# Reading an antibody interface with 8-oxo-dGTP diphosphatase

The target is an 8-oxo-dGTP diphosphatase from Fusobacteriaceae, or possibly one domain of it. Enzymes of this kind break down an oxidized nucleotide before it can enter DNA.

Target sequence: MKKVIEVVGAILENSNGEIFCAMRPEGKTFPGMWEFPGGKIEHNEEPEKALEREILEELNIYIRTGELFDEVEKEYEKFIINLLCYRCTILDFSGFKLLEHQDFKWVKKEELKNLNWVPTDIPTVDKLMNSL

The binder is an antibody Fv, and its starting sequence is: VH: EVQLQQSGPELVKPGASVKISCKASGYTFTKHDLNWVKQSPEKSLEWIGEMDPEDGDTTYNQNFKAKATLTVDQSSSTAYMQLKSLTSEDSAVYYCAREFDDPGDYLVTALDVWGTGTTVTVSS VL: DIQMTQSPASLSASVGATVTITCRTSENVFNQLAWYQQRQGKSPQLLVYAARNLLDGVPSRFSGSGSGTQYSLKINSLQSEDVARYYCQHTGFYPSTFGGGTQLEIK

Predicted complex (target, then binder):
């Protein structure tokens, strides 16, 4: 049976209704592809806390985790990713810095599919586009 | 120090079986998958399979499904590979190897620690 | 199965030279590629993971590059201790496969 990896992702929306999208760096797997920022839930860590930690580590901003927006199970050949995507409130954006990603965009929901997404994130992208 | 200590060399007759051990130390045994690799006398490397030491779940290369059986003893932090129905083509060096755990990229797989190797010689 | 074509099969160069070993995959492996060094009589050792990342403790004269279906290992300022056999491996698909290897010698 395949190993299951528990992962959280952030749906960050600005006042214009645009979604924060981040590009994976050339030094990671699936380089140059787009994703929602987030990461692996650590042992004994609550999903909301994992997400707030990952966003601080990756973007140097403070958020509050809101409602679960989507839960996706994506099967890769060697493992399964269980992705929990949460709507988030941005508490403080003033320190924003790309610490791990190579690029970012604020993208209108109807334009999200114009990006080359990591396969795990595609179902959530589709759901966001259908929720206009 | 992370180490994978393998059992010593085996000289066996055709048709026999051999069981190779791989004892792990210096890390939490159940947190890393173990792989097995065959190195032929011609130095080619062939992936045999991998096993999750936490639950014993195993994935085999189809070419080795009838040849190899992977097992684990958690209490001794030891993985085993049994090779059966040996022929001269099974003469090789066999390695166990640990999968790398990169906290920054959970999609990474690589073999960061290799065992000491076990030479199996099948006499003709 | 993903096929791995590693070249050259053997390579001879002087101390101080720069050498490049290439690995071509039959399909995009999305940087799920590793490089190993095996010195005579020793077990393989990981040099590079995820195409470009040097494992801690590996000398900085080694570097990995490439993407998609073509990857390279480069050794700058070749040292006598770099005499070894080198392998690439794709790691994200079953069965995992290795390149045929490259034997590096000092002239």

The site includes the target's R24, the loop from E26 to P31, the loop around E77 to F79, and the hydrophobic strand residues I5, V7 and I81. Numbering runs sequentially along each chain, with no antibody numbering scheme, and binder residues are labelled heavy or light.

All structures and binding effects here are computed, not measured. Each mutant is built on and compared with the reference, the best design so far.

## 1. Heavy Y106→M and light R52→N

With heavy Y106→M and light R52→N, the predicted interaction is greatly weakened. In the reference, heavy Y106 of CDR-H3 lies against target I5, V7 and I81, while light R52 of CDR-L2 rests on target E26. The mutant has no reliable bound structure. Flexible methionine may replace the broad ring poorly, but the edits cannot be judged separately.

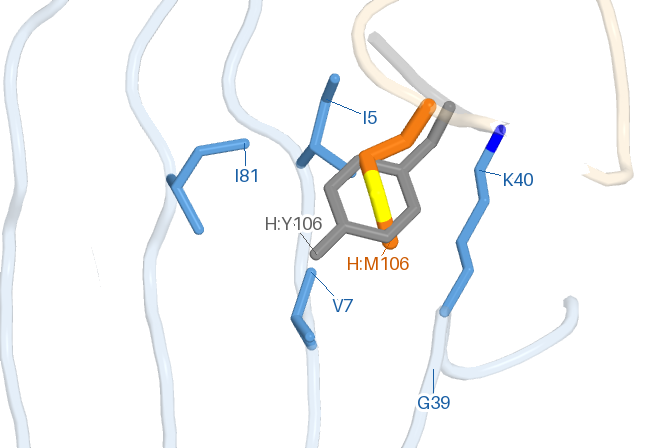
Heavy Y106→M near target I5, V7, G39, K40 and I81, with the old side chain gray, the new one orange and target residues blue. Here and below, any dashes link polar atoms that lie close in one sampled model; a bond that most other predictions lack is treated as absent in the text.

## 2. Heavy D57→E and heavy T109→S

For heavy D57→E with heavy T109→S, the prediction is essentially no change. Like the aspartate, heavy E57 in CDR-H2 touches target M1 and hydrogen-bonds to its backbone. In CDR-H3, heavy T109 only grazes target K78 and F79, whereas serine hydrogen-bonds to target K78. That bond brings no evident benefit, and neither edit is kept.

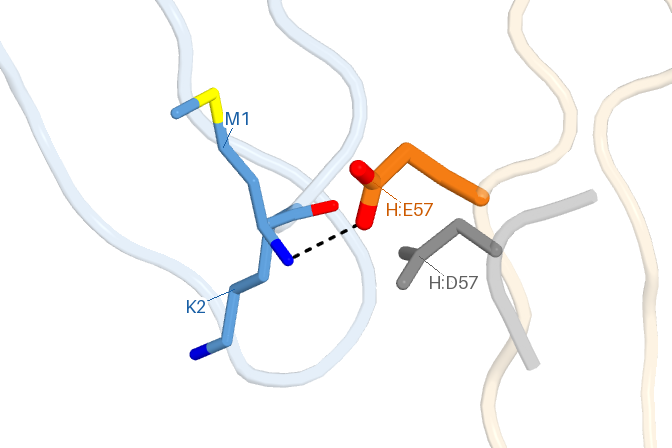
Heavy D57→E beside target M1 and K2.

## 3. Light S96→P

Carrying light S96→P, the binder is expected to bind about as before. Neither residue at this CDR-L3 position makes a lasting target contact. The loop apparently tolerates proline's restricted backbone, but the reference stays.

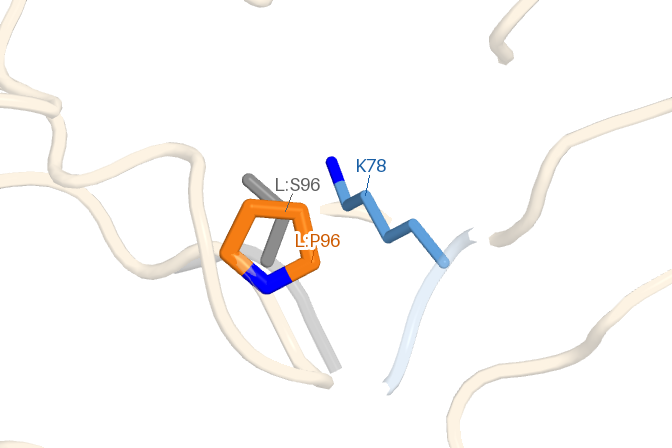
Light S96→P with target K78.

## 4. Heavy D105→F and light Y94→N

Modelling heavy D105→F with light Y94→N gives severely impaired binding. Heavy D105 in CDR-H3 forms a salt bridge with target R24, lies against target K28 and T29, and hydrogen-bonds to the latter. Light Y94 in CDR-L3 covers target E77 and K78, with a backbone hydrogen bond to target E77.

The mutant cannot be placed with confidence. Phenylalanine cannot supply the charge, and asparagine offers less packing surface, so either edit could contribute.

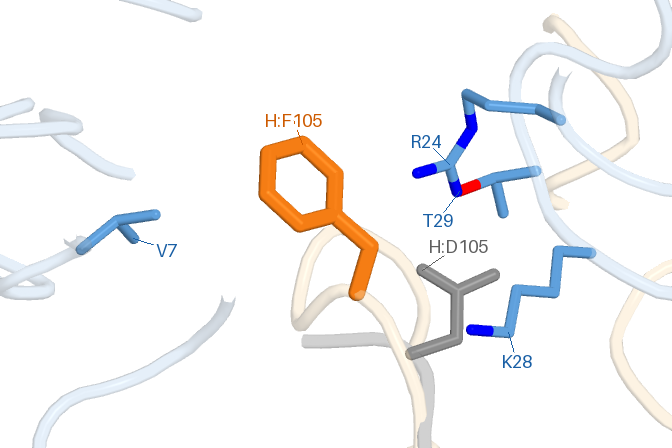
Heavy D105→F among target V7, R24, K28 and T29.

## 5. Light N31→V

If light N31→V is made, recognition is predicted to deteriorate sharply. Light N31 in CDR-L1 hydrogen-bonds to the backbone of target E26 and K28 and sits against target P31. Valine's side chain cannot make such bonds, and no dependable binding arrangement emerges. This single edit suggests that the small amide helps anchor the target loop.

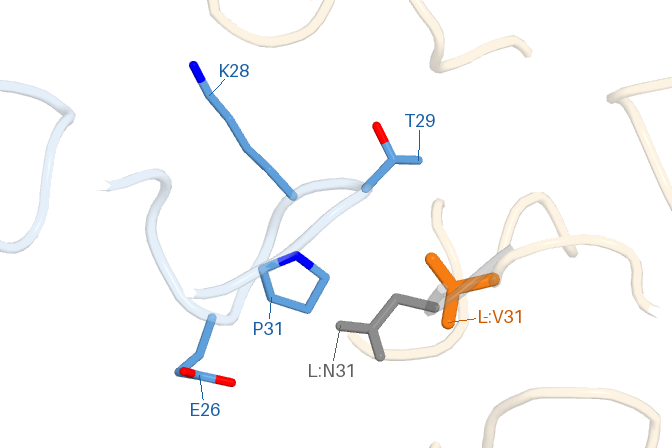
Light N31→V beside target E26, K28, T29 and P31.

## 6. Heavy T58→A

The heavy T58→A edit leaves predicted affinity about the same. This CDR-H2 position has no persistent target contact with either side chain, so trimming it probably removes nothing the interface uses. The edit is dropped.

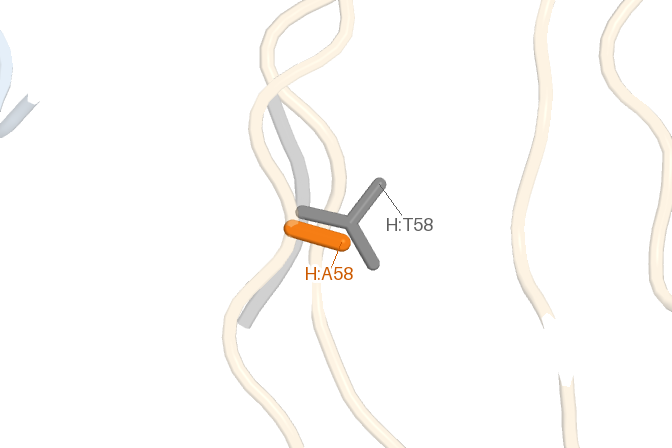
Heavy T58→A, with no target residue close enough to draw.

## 7. Heavy D105→T

In the heavy D105→T mutant, the computed interaction is weakened. Threonine only brushes target K28 and K40, giving up aspartate's salt bridge to target R24 and its hydrogen bonds to target T29. New bonds from the heavy Y106 backbone to target T29 and from heavy T109 to target K78 do not make up the loss. A neutral hydroxyl appears to be a poor substitute for a carboxylate facing arginine.

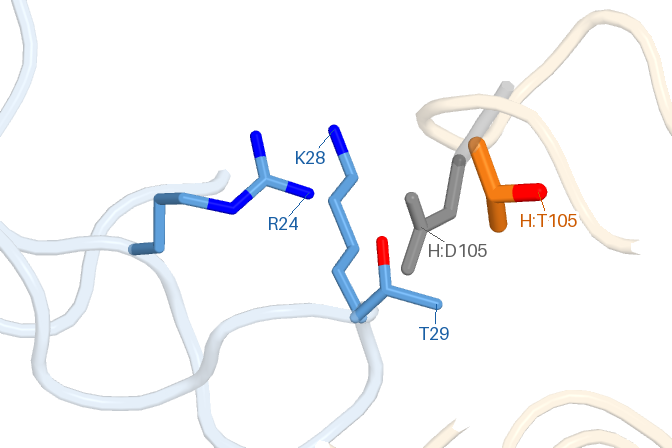
Heavy D105→T near target R24, K28 and T29.

## 8. Heavy D105→Y and light F30→G

The prediction for heavy D105→Y with light F30→G is a large loss. Tyrosine removes the charge that pairs with target R24. In CDR-L1, light F30 packs against target F30 and shares a backbone hydrogen bond with it; glycine removes the ring and may loosen the loop. With no trustworthy complex to inspect, both remain plausible causes.

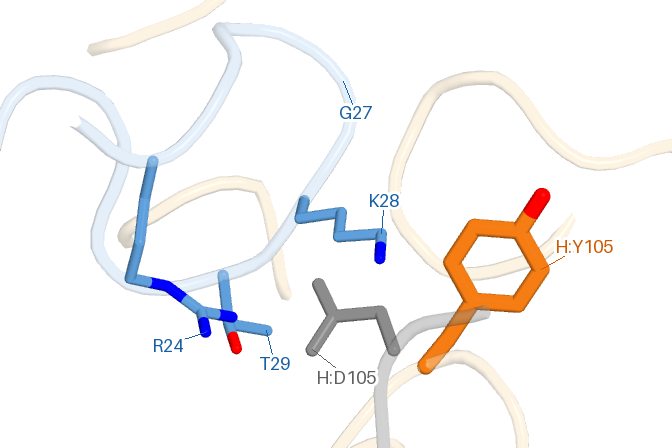
Heavy D105→Y near target R24, G27, K28 and T29.

## 9. Light N31→E and light F93→Y

With light N31→E and light F93→Y, the binder is expected to bind far less readily. Glutamate is longer than asparagine and cannot donate hydrogen bonds to the backbone of target E26 and K28. Light F93 in CDR-L3 rests on target E77, and tyrosine adds a hydroxyl to its ring. The mutant's placement is uncertain. Mutant 5 makes the lost asparagine a likely suspect, though the tyrosine is not tested alone.

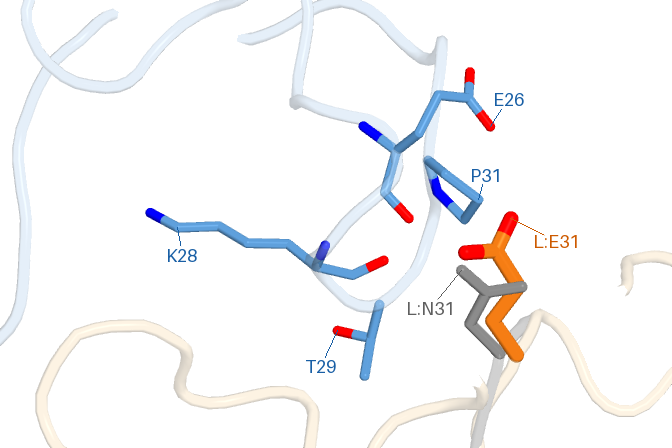
Light N31→E, overlaid on the reference pose, with target E26, K28, T29 and P31.

## 10. Heavy E50→G and heavy Y106→W

Modelling heavy E50→G with heavy Y106→W gives impaired binding. Glycine removes the salt bridge from CDR-H2 to target K78. Tryptophan keeps tyrosine's packing on target I5, V7 and I81 and also reaches target F79, while neighbouring heavy L107 trades target I81 for target T29. The cost could come from the missing charge, the bulkier ring or both.

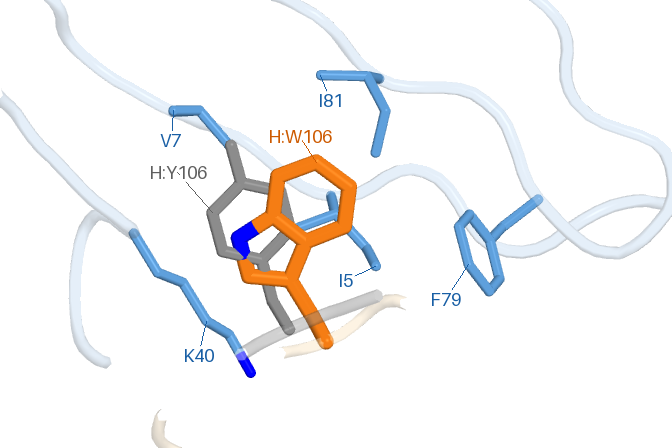
Heavy Y106→W among target I5, V7, K40, F79 and I81.

## 11. Heavy L107→P

If heavy L107→P is made, recognition is predicted to improve. Leucine at this CDR-H3 position touches target F30, F79 and I81. Proline instead lies against target I5 and F79, and the binder shifts on the target.

Heavy Y106 now reaches target R24, and the heavy P103 backbone hydrogen-bonds to target K40. The heavy G104 backbone loses its bond to target K28. Heavy D105 leaves target K28 and the backbone of target T29, and comes close to the similarly charged target E35.

Proline may hold the loop in a shape that fits well enough to outweigh these costs. This mutant becomes the reference.

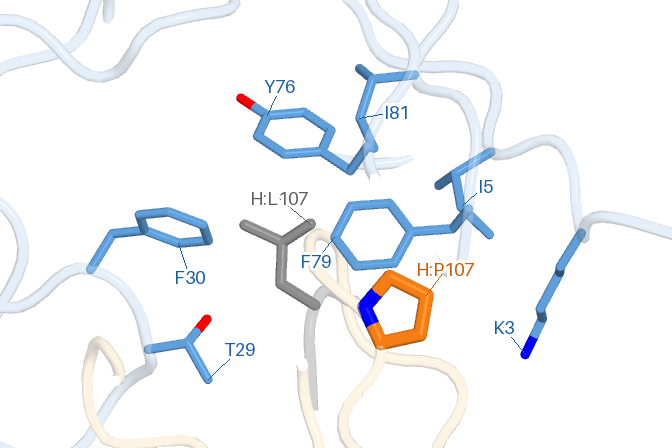
Heavy L107→P with target K3, I5, T29, F30, Y76, F79 and I81.

## 12. Heavy Y106→P

The heavy Y106→P edit greatly decreases predicted affinity. In the shifted reference, tyrosine nestles among target R24, F30, Y76, F79, I81 and V118 and hydrogen-bonds to target T120. The mutant yields no convincing complex. Proline probably cannot fill that space, and it also constrains the backbone: a residue that suits one position need not suit the next.

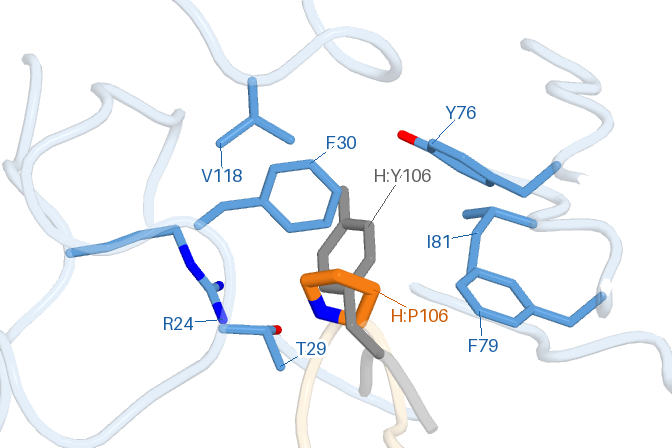
Heavy Y106→P among target R24, T29, F30, Y76, F79, I81 and V118.

## 13. Light R52→L

In the light R52→L mutant, the modelled interaction is largely preserved. Arginine now packs against target E26, forming a salt bridge and a hydrogen bond to its backbone. Leucine merely skims target E26 and G27, while the heavy G104 backbone gains a bond to target K40. The salt bridge seems dispensable, perhaps because water competes for it. The reference keeps arginine.

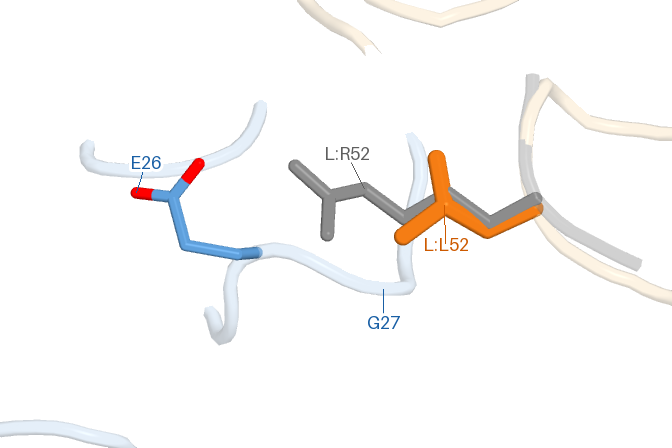
Light R52→L beside target E26 and G27.

## 14. Light G92→W and light S96→P

The prediction for light G92→W with light S96→P is a large gain. Light G92 in CDR-L3 hardly meets target E77 and K78, whereas tryptophan packs against target T29, F30, Y76 and F79. Light P96 still makes no lasting contact and changed little alone in mutant 3. The gain therefore probably comes from the large ring covering an aromatic patch.

Elsewhere, heavy D105 gains contact with target V7, and heavy Y106 and light Q32 engage target T29. The heavy E50 salt bridge to target K78 and the heavy P103 bond to target K40 disappear. Both edits enter the reference.

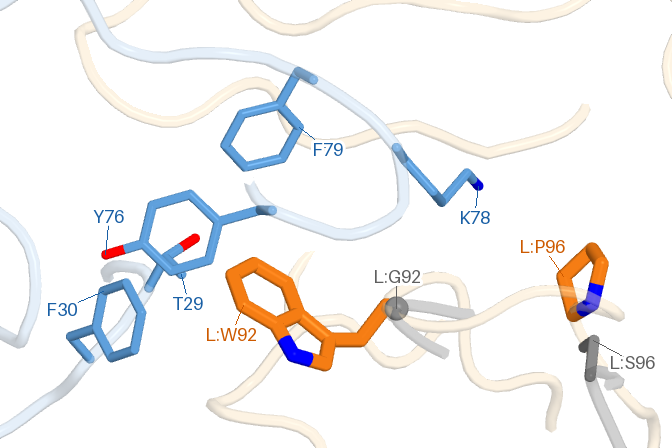
Light G92→W and light S96→P with target T29, F30, Y76, K78 and F79.

## 15. Heavy D105→G and light Y94→F

With heavy D105→G and light Y94→F, the binder is expected to bind much less readily. Light F94 keeps tyrosine's contacts with target E77 and K78. Heavy G105 only grazes target K40, losing the salt bridge to target R24 and the packing on target V7, and light R52 slips off target G27.

Together with mutant 7, this points toward the aspartate, although the edits are not separated. Relieving its repulsion with target E35 does not rescue the mutant.

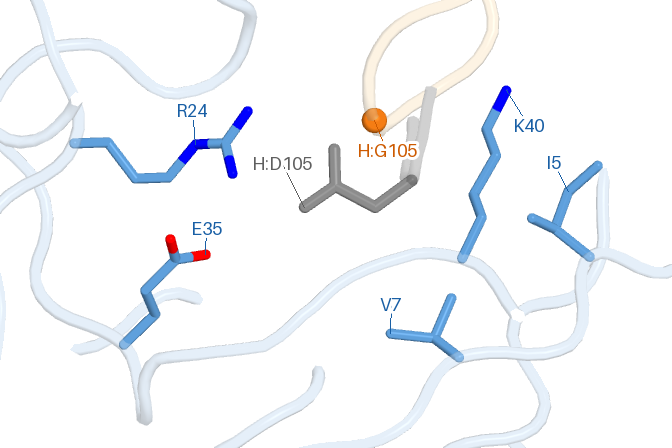
Heavy D105→G with target I5, V7, R24, E35 and K40.

## 16. Light N53→R

Modelling light N53→R gives roughly unaltered binding. Asparagine in CDR-L2 hydrogen-bonds to the backbone of target G27, while arginine finds no stable partner. That bond apparently contributes little, and the edit is not kept.

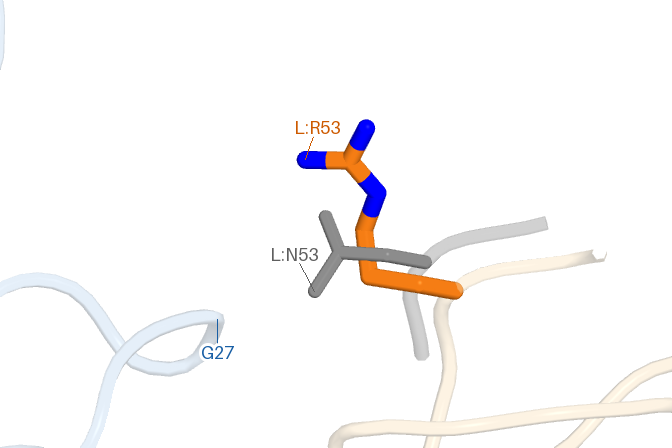
Light N53→R beside target G27.

## 17. Heavy P103→E

If heavy P103→E is made, recognition is predicted to improve. Proline at this CDR-H3 position has no steady contact in the reference, whereas glutamate hydrogen-bonds to target K40 through its own backbone. The heavy Y106 backbone gains a bond to target T29, and heavy D105 leaves target V7.

Glutamate forms no salt bridge, and proline made a similar backbone bond in mutant 11, so the contacts only partly explain the gain. Freeing the backbone may help the loop settle. This mutant becomes the reference.

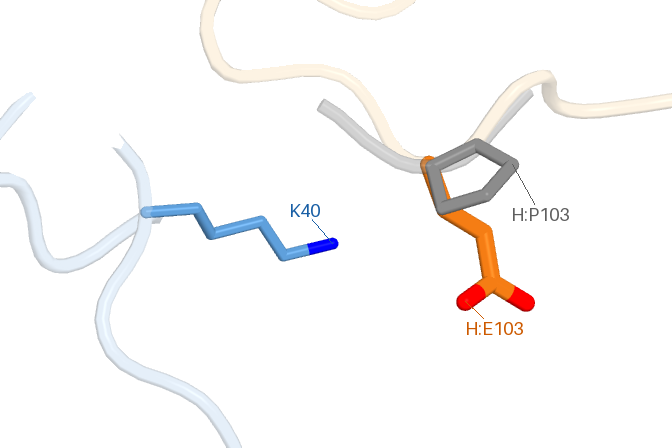
Heavy P103→E beside target K40.

## What this target wants from a binder

The best design carries heavy P103→E, heavy L107→P, light G92→W and light S96→P. It is predicted to bind far better than the start, with a confidently modelled interface.

Final sequence: VH: EVQLQQSGPELVKPGASVKISCKASGYTFTKHDLNWVKQSPEKSLEWIGEMDPEDGDTTYNQNFKAKATLTVDQSSSTAYMQLKSLTSEDSAVYYCAREFDDEGDYPVTALDVWGTGTTVTVSS VL: DIQMTQSPASLSASVGATVTITCRTSENVFNQLAWYQQRQGKSPQLLVYAARNLLDGVPSRFSGSGSGTQYSLKINSLQSEDVARYYCQHTWFYPPTFGGGTQLEIK

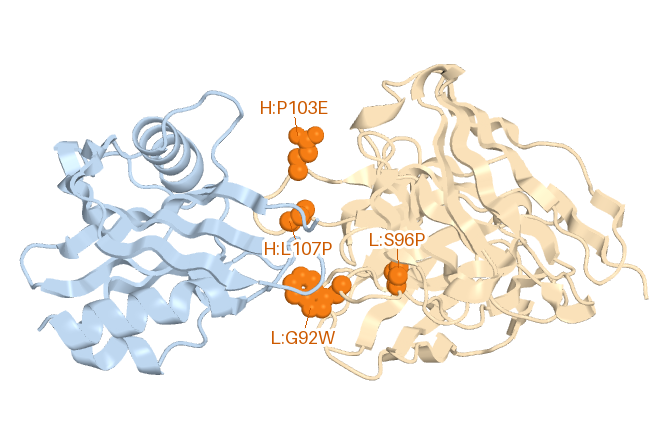
The final complex, with the target pale blue, the binder pale orange and side chains that differ from the start as orange spheres.

The predictions favor large aromatics against target F30, Y76 and F79, supplied by heavy Y106 and light W92. They favor compact heavy P107 against target I5 and F79, and glutamate over proline at heavy 103, near target K40.

Among polar contacts, they favor the heavy D105 carboxylate facing target R24 and the light N31 amide bonding to the backbone of target E26 and K28. Light F30, F93 and Y94 add aromatic packing, though none is tested alone. Light 52, 53 and 96 and heavy 58 tolerate the substitutions tried.

The predictions argue against neutralizing heavy D105, replacing light N31 with a side chain that cannot donate hydrogen bonds, or putting proline in place of heavy Y106.